# Stepwise Redesign of a Helical Minibinder against a Bacterial LytTR-Type Domain

The target was a bacterial HTH LytTR-type domain-containing protein; domains of this family typically bind DNA. The binder was a 90-residue helical minibinder.

Target sequence: MKIELKLDSSCKEPEVILICSKITQDIKALIRKISQETPRMLVGFKDDFVEILDEDDIVHIFTDSGKVIAATKQGKYVIRLRLYELEERLDKSSFVRISNSEIINLKKVKGFDLSFSGIICVMLTNGATTYVSRRYVAKIKQVLGI

Starting binder sequence: MKEFYETLKELIKKLLKENFDPDVMLKEADKLQKDMEKNKGSFDEEIYDKLYDILTEVIDALDYFEAGKMTASQFKKSIKKLLEKLKKIQ

Computed backbone of the complex, before any changes:
Amino acid sequence: MKIELKLDSSCKEPEVILICSKITQDIKALIRKISQETPRMLVGFKDDFVEILDEDDIVHIFTDSGKVIAATKQGKYVIRLRLYELEERLDKSSFVRISNSEIINLKKVKGFDLSFSGIICVMLTNGATTYVSRRYVAKIKQVLGI
Amino acid sequence: MKEFYETLKELIKKLLKENFDPDVMLKEADKLQKDMEKNKGSFDEEIYDKLYDILTEVIDALDYFEAGKMTASQFKKSIKKLLEKLKKIQ
């Protein structure tokens, strides 16, 4: 692999340019390492595509069959970070963890259903429903002011 | 590393017994999860991922069972599968 460094005084932020004929597993691993060193960049994998995700488009993030999935308006993406690592990276004013396996974006919540004793159900703007684990209920009530 | 494996194995075995306290088991699982996260650098990456995934599924099953979203039969079946996965890591 050829590596080239260019210094440009007009550059506002560093850029990484990967030039390849196809996205291999080695290239996916490299992108993951680069994204871990860039605090604001969140990388999503969808089939053979790799995209930089906009946090504002994320509805929720959950685990499914050992994978961390971000659901967005553009579809679902695999994230190669654990939920606890995502909690540290994501905007804490908008993203809140509701269980061991799920983070929601408060900006993408249609409402909370409190009809069941001790259970908080969450209705998301993409039509998904989920629930707040009992251990997270106190945090969610504090966030909601209830 | 071997201590985390054995601790997880014993946790799973407790969950397969006829009676257990879900709150006590969740606290034990949470402590193990946090301890693994703090010691991630002491693991081979592949082994860490496999153990962490199994523990994550244990916690999820406990949460669902406690919330009444999973029957005792479904819970035991899920935990039994996780024990088999754990045995294959060695």

Every structure and every shift in binding described here was computed, not measured.

## The site and the starting interface

The site on the target is rich in positive charge, with Arg82, Arg134 and Arg135 interspersed with the aromatic residues Tyr84 and Tyr131 and the polar residues Asn100, Ser101 and Ser133. The starting binder met it with helices 2 and 3. Its Asp23, Asp30, Asp49, Asp53, Asp63 and Glu66 formed salt bridges with those arginines, its Gln33 hydrogen-bonded to Asn100, and its Tyr52 packed on Arg82 and Tyr84. Each variant below was compared with the incumbent, the best design up to that point.

## Aspartate 30 to phenylalanine, lysine 69 to leucine

Swapping in these two mutations was predicted to leave the binder about as good as the incumbent, which was retained. On helix 2, Asp30 had paired with the target's Arg135; Phe30 packed on Arg135 and Asn100 instead. In a loop, Leu69 kept the packing of Lys69 on Tyr131. The exchange of a charge pair for aromatic packing may have roughly balanced out.

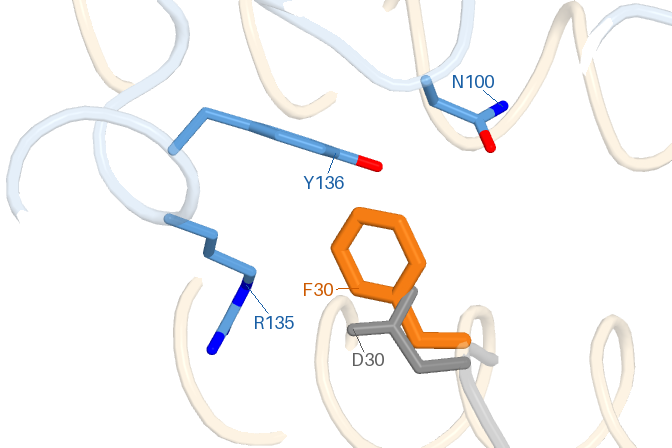
Aspartate 30 to phenylalanine, with the old side chain in gray, the new one in orange and target residues Asn100, Arg135 and Tyr136 in blue. The close-ups each come from a single predicted structure, whose polar contacts are dashed; the text goes by what most predictions agree on, which may be fewer bonds.

## Leucine 26 to lysine, glutamate 45 to alanine, aspartate 63 to phenylalanine

Judged on binding to the target, this variant was predicted to bind far less strongly than the incumbent, which stayed in place. Leu26 had packed on the target's Arg135, Glu45 had paired with Arg32, and Asp63 had bonded to Ser133 and Arg135. The model gave no reliable placement for the replacements. Phe63 carries no charge to offer an arginine, a plausible contributor, though the three mutations were not separated.

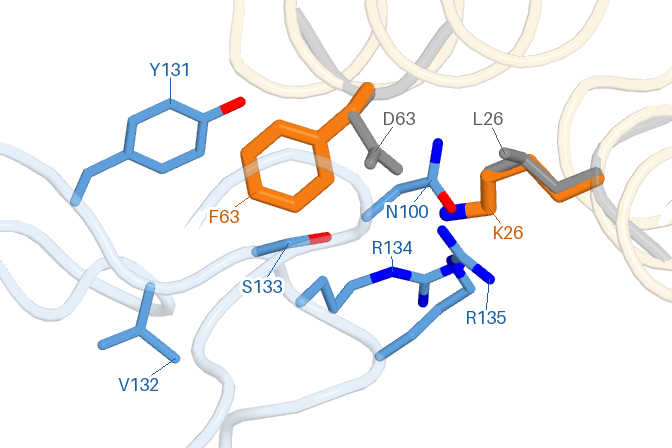
Aspartate 63 to phenylalanine and leucine 26 to lysine, laid onto the earlier design's pose, near target residues Asn100, Tyr131 to Arg135.

## Glutamine 33 to leucine, tyrosine 52 to phenylalanine, glutamate 66 to glutamine

With these mutations, the binder likely ranked far below the incumbent, which was kept. Gln33 had hydrogen-bonded to the target's Asn100, Tyr52 had packed on Arg82 and Tyr84, and Glu66 had formed a salt bridge with Arg134. No trustworthy pose emerged for the variant. Leucine cannot replace the side-chain hydrogen bond of glutamine, which may be part of the cause.

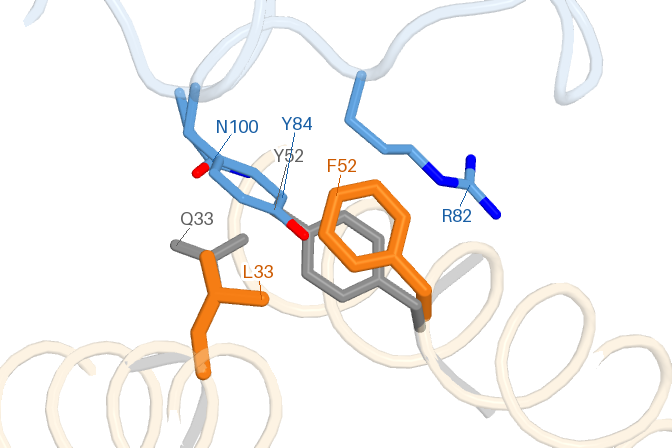
Tyrosine 52 to phenylalanine and glutamine 33 to leucine, laid onto the earlier design's pose, near target residues Arg82, Tyr84 and Asn100.

## Aspartate 53 to asparagine, lysine 69 to leucine

With this pair, the association of the binder with the target seemed to improve in the model, and both mutations were carried forward. On helix 3, Asp53 had paired with the target's Arg82; Asn53 packed on Thr63 and Gly66 and its side chain hydrogen-bonded to the backbone of Gly66. Leu69 packed on Ile119 as well as Tyr131. The pose shifted, losing the contacts of Glu37 with Tyr84 and Lys40 with Glu85. The neutral, polar asparagine may suit the Gly66 loop, but leucine 69 could have contributed too.

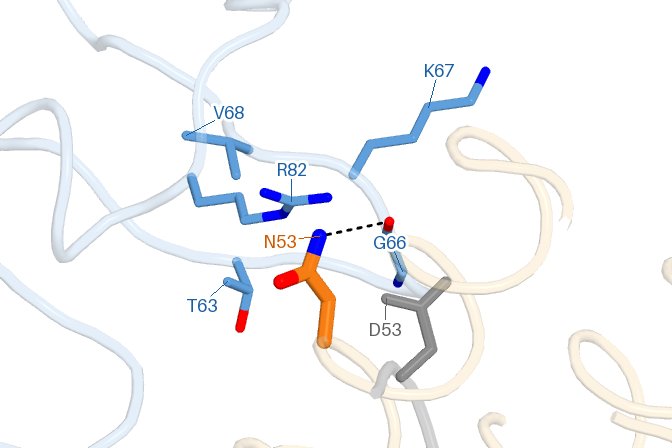
Aspartate 53 to asparagine, near target residues Thr63, Gly66, Lys67, Val68 and Arg82.

## Lysine 40 to arginine, aspartate 63 to threonine

Swapping in these mutations was predicted to leave a much weaker binder, so the incumbent stood. Lys40, in a loop, had only grazed the target's Tyr84, whereas Asp63 had formed a salt bridge with Arg134. The new contacts could not be placed with confidence. Threonine is uncharged, and the lost salt bridge is a likely, if unisolated, factor.

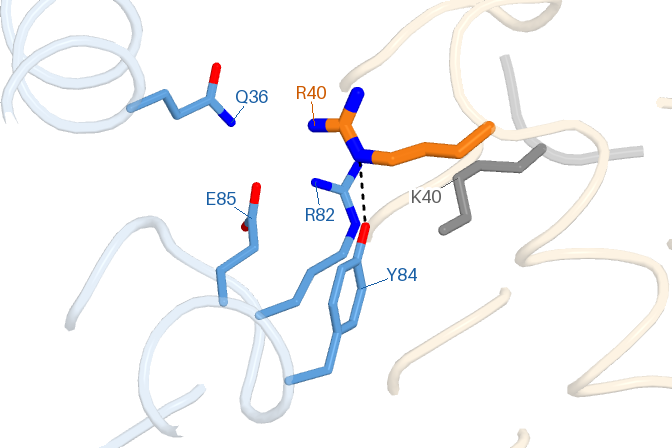
Lysine 40 to arginine, near target residues Gln36, Arg82, Tyr84 and Glu85.

## Glutamate 45 to arginine, glutamate 66 to phenylalanine

Assessed for binding, this variant was predicted to bind far less strongly than the incumbent, which was retained. Both glutamates lie on helix 3 and had paired with target arginines, Glu45 with Arg32 and Glu66 with Arg134. The model did not settle on a dependable pose. Removing negative charge opposite arginines may explain the loss, but not which mutation mattered more.

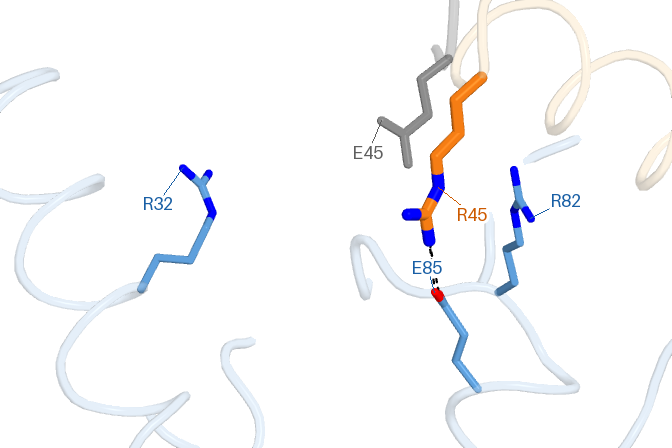
Glutamate 45 to arginine, near target residues Arg32, Arg82 and Glu85.

## Glutamate 45 to arginine, isoleucine 59 to valine

With these two mutations, the binder likely ranked below the incumbent, which remained unchanged. Arg45 gave up the pairing with the target's Arg32, gained one with Glu85, and sat close to the like-charged Arg82. Ile59 had packed on Asn100; Val59 made only slight contact there. The smaller valine may have filled this part of the interface less well, though arginine 45 may share the blame.

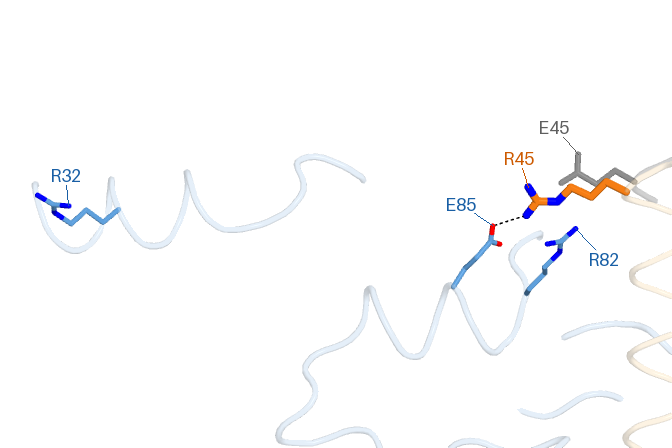
Glutamate 45 to arginine, here beside isoleucine 59 to valine, near target residues Arg32, Arg82 and Glu85.

## Aspartate 30 to phenylalanine, tyrosine 64 to lysine

With this pair, the association with the target seemed to improve in the model, and both mutations were adopted. Phe30 again replaced a salt bridge to the target's Arg135 with packing on Arg135 and Asn100. Tyr64 had packed on Tyr131 and Ser133, while Lys64 hardly met Tyr131. The pose shifted, and Asp23 now paired with Arg134 and Lys40 with Glu85. Those charge pairs may have outweighed the contacts lost at position 64.

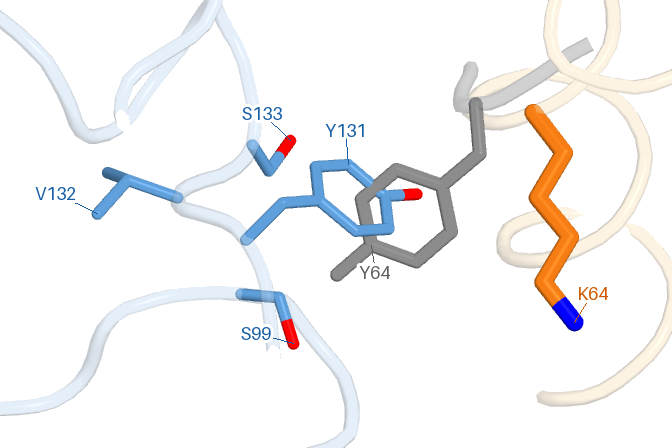
Tyrosine 64 to lysine, near target residues Ser99, Tyr131, Val132 and Ser133.

## Glutamate 37 to glutamine, aspartate 60 to threonine

Swapping in these mutations was predicted to leave a weaker binder, and neither was kept. Position 37 packed on the target's Tyr84 before and after. On helix 3, Asp60 had hydrogen-bonded to Ser101, which Thr60 barely reached. The lost hydrogen bond is the likelier reason.

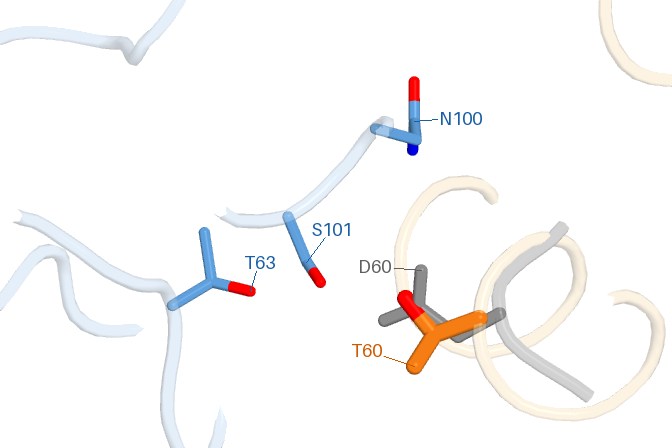
Aspartate 60 to threonine, near target residues Thr63, Asn100 and Ser101.

## Glutamine 33 to phenylalanine, aspartate 60 to phenylalanine

Assessed for binding, this variant was predicted to bind far less strongly than the incumbent, which held its place. Gln33 had hydrogen-bonded to the target's Asn100 and Asp60 to Ser101. No convincing pose was obtained. A phenylalanine side chain cannot form such hydrogen bonds, which probably counted against one or both mutations.

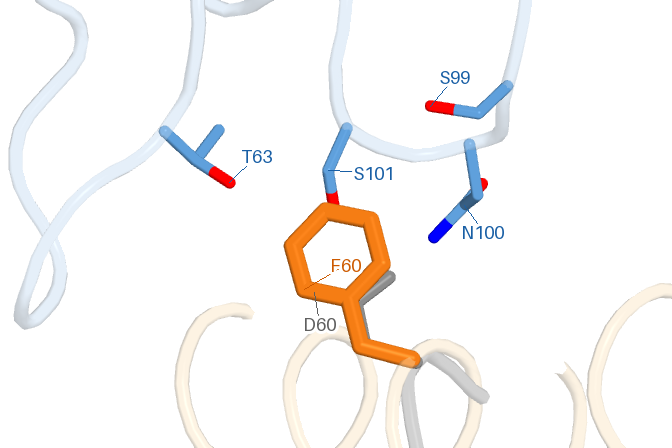
Aspartate 60 to phenylalanine, laid onto the earlier design's pose, near target residues Thr63, Ser99, Asn100 and Ser101.

## Glutamate 37 to glutamine, threonine 56 to serine

With these mutations, the binder likely ranked above the incumbent, and both were carried forward. Gln37 packed on the target's Tyr84 as Glu37 had. Thr56 had made only marginal contact, whereas Ser56 hydrogen-bonded to Asn100 through both backbone and side chain. Asp60 moved its hydrogen bond from Ser101 to Asn100. The smaller serine may have allowed a closer approach.

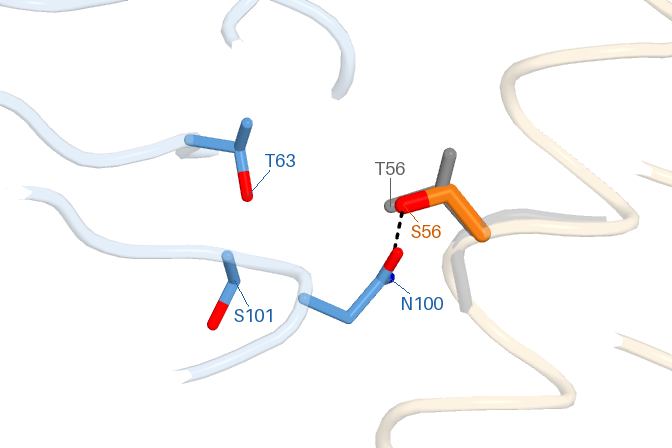
Threonine 56 to serine, near target residues Thr63, Asn100 and Ser101.

## Aspartate 23 to threonine, phenylalanine 30 to methionine, lysine 64 to isoleucine

With this trio, the association with the target seemed to deteriorate in the model, and the incumbent stayed. Asp23 had paired with the target's Arg134 and Arg135; Thr23 made no steady contact. Met30 kept the packing on Arg135 but not on Asn100, and Ile64 packed on Tyr131. The pose shifted as well. Loss of the charge at position 23 may have contributed.

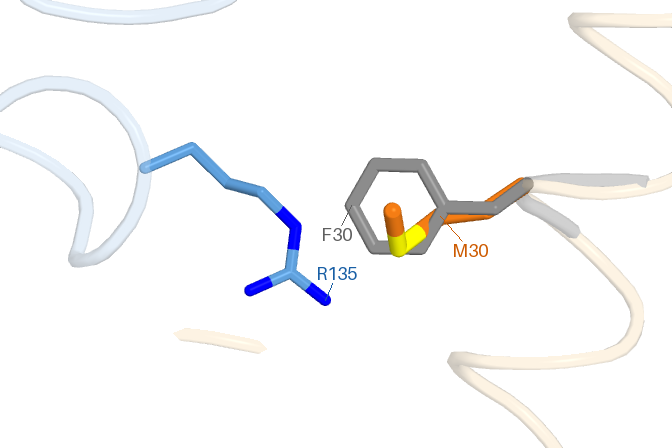
Phenylalanine 30 to methionine, with the old binder laid onto the new pose, near target residue Arg135.

## Proline 22 to leucine, aspartate 60 to threonine, aspartate 63 to glutamate

Swapping in these mutations was predicted to leave a stronger binder, and all three were adopted. Position 22 touched nothing steadily before or after. Thr60 kept the hydrogen bond to the target's Asn100 and packed on Ser101. Asp63 had hydrogen-bonded to Tyr131 and Ser133; Glu63 bonded to Ser133 and the backbone of Asn100, and packed on Ser99, Asn100 and Ser133. The longer acid may reach more of this polar patch.

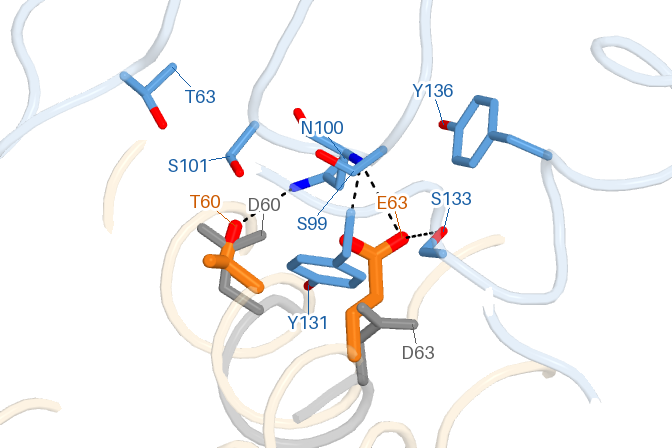
Aspartate 63 to glutamate and aspartate 60 to threonine, near target residues Thr63, Ser99, Asn100, Ser101, Tyr131, Ser133 and Tyr136.

## Glutamine 37 to glutamate, lysine 40 to arginine, glutamate 45 to serine, lysine 87 to glutamate

Assessed for binding, this variant was predicted to bind more strongly than the incumbent, and all four mutations were carried forward. Glu37, restored, still packed on the target's Tyr84. Arg40 kept the salt bridge to Glu85 despite lying near the like-charged Arg82. Positions 45 and 87 made no steady contact before or after. The contacts do not account for the gain.

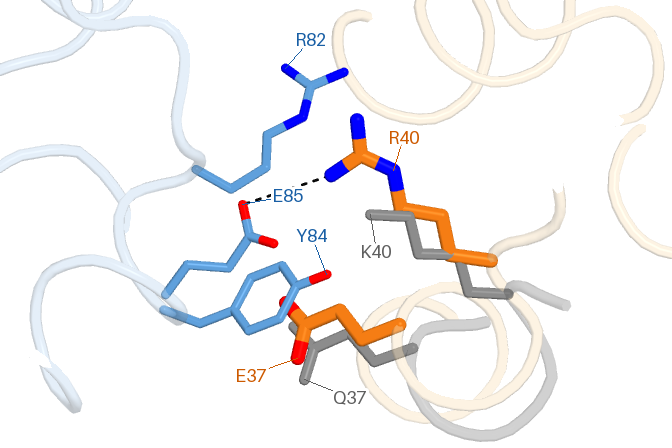
Lysine 40 to arginine and glutamine 37 to glutamate, near target residues Arg82, Tyr84 and Glu85.

## Glutamate 63 to glutamine, glutamate 66 to tyrosine

With these mutations, the binder likely ranked far below the incumbent, which was retained. Glu63 had bonded to the target's Ser133 and the backbone of Asn100, and Glu66 had paired with Arg134. The variant's pose was too uncertain to read. Tyrosine lacks the negative charge that glutamate offers Arg134, a probable part of the loss.

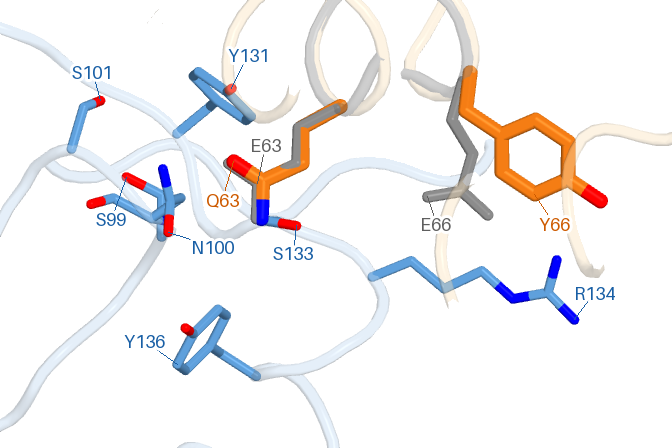
Glutamate 63 to glutamine and glutamate 66 to tyrosine, laid onto the earlier design's pose, near target residues Ser99, Asn100, Ser101, Tyr131, Ser133, Arg134 and Tyr136.

## Aspartate 49 to leucine, glutamate 63 to arginine, alanine 67 to valine

With this trio, the association with the target seemed to deteriorate badly in the model, and the incumbent stood. Asp49 had paired with the target's Arg82, Glu63 had held Asn100 and Ser133, and Ala67 had packed on Tyr131. None of the new contacts could be placed reliably. Leucine cannot form the salt bridge to Arg82, one likely reason among three mutations.

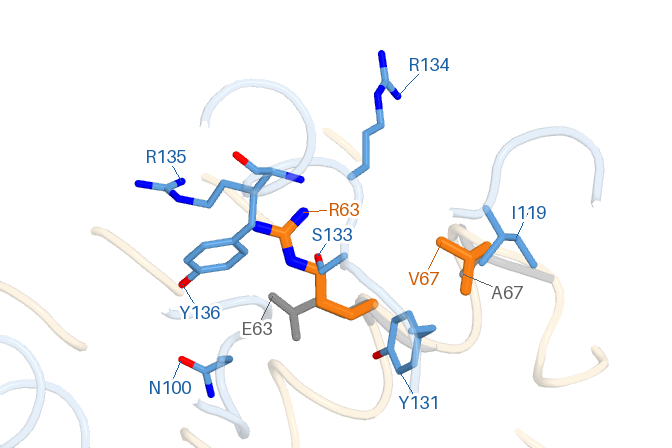
Glutamate 63 to arginine and alanine 67 to valine, laid onto the earlier design's pose, near target residues Asn100, Ile119, Tyr131, Ser133, Arg134, Arg135 and Tyr136.

## The best design

The best design was therefore the variant that introduced arginine 40 and serine 45, and it was predicted to bind far more strongly than the starting binder.

Final binder sequence: MKEFYETLKELIKKLLKENFDLDVMLKEAFKLQKDMEKNRGSFDSEIYDKLYNILSEVITALEKFEAGLMTASQFKKSIKKLLEKLEKIQ

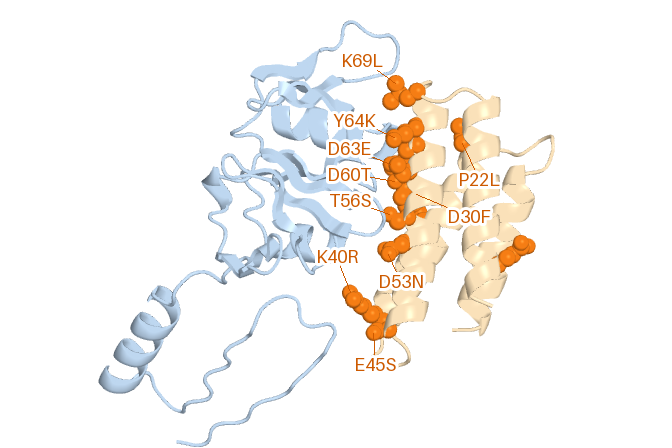
The whole final complex, with the target in pale blue, the binder in pale orange and the side chains that differ from the start as orange spheres.

## What this target wants from a binder

The predictions favor acids facing the target's arginines. Glu66 opposite Arg134 was the most consistent case: glutamine, phenylalanine and tyrosine each appeared only in much weaker variants, though always with other mutations. Asp23 and Asp49 fit the same pattern on one combined test each. Position 63 favored an acid, and glutamate came with a gain; phenylalanine, threonine, glutamine and arginine all accompanied large losses.

Around Asn100, polar side chains that can hydrogen-bond were favored. Gln33 was best left alone, since leucine and phenylalanine both came with large losses. Serine suited position 56. Threonine at position 60 depended on its surroundings, accompanying one loss and one gain, while phenylalanine there looked unwise.

Packing mattered in fewer places. Phenylalanine at position 30 was neutral in one setting and part of a gain in another. Leucine 69 behaved likewise against Tyr131. Ile59 and Tyr52 are prudently kept, although their replacements were never tested alone. Asparagine 53 suited the Gly66 loop, and a positive charge at position 40 can pair with Glu85. Position 45 tolerated serine in the best design, whereas arginine there accompanied only losses.

Above all, the predictions advise against stripping charge or hydrogen-bonding ability from helix 3 where it faces Arg82, Arg134 and Asn100.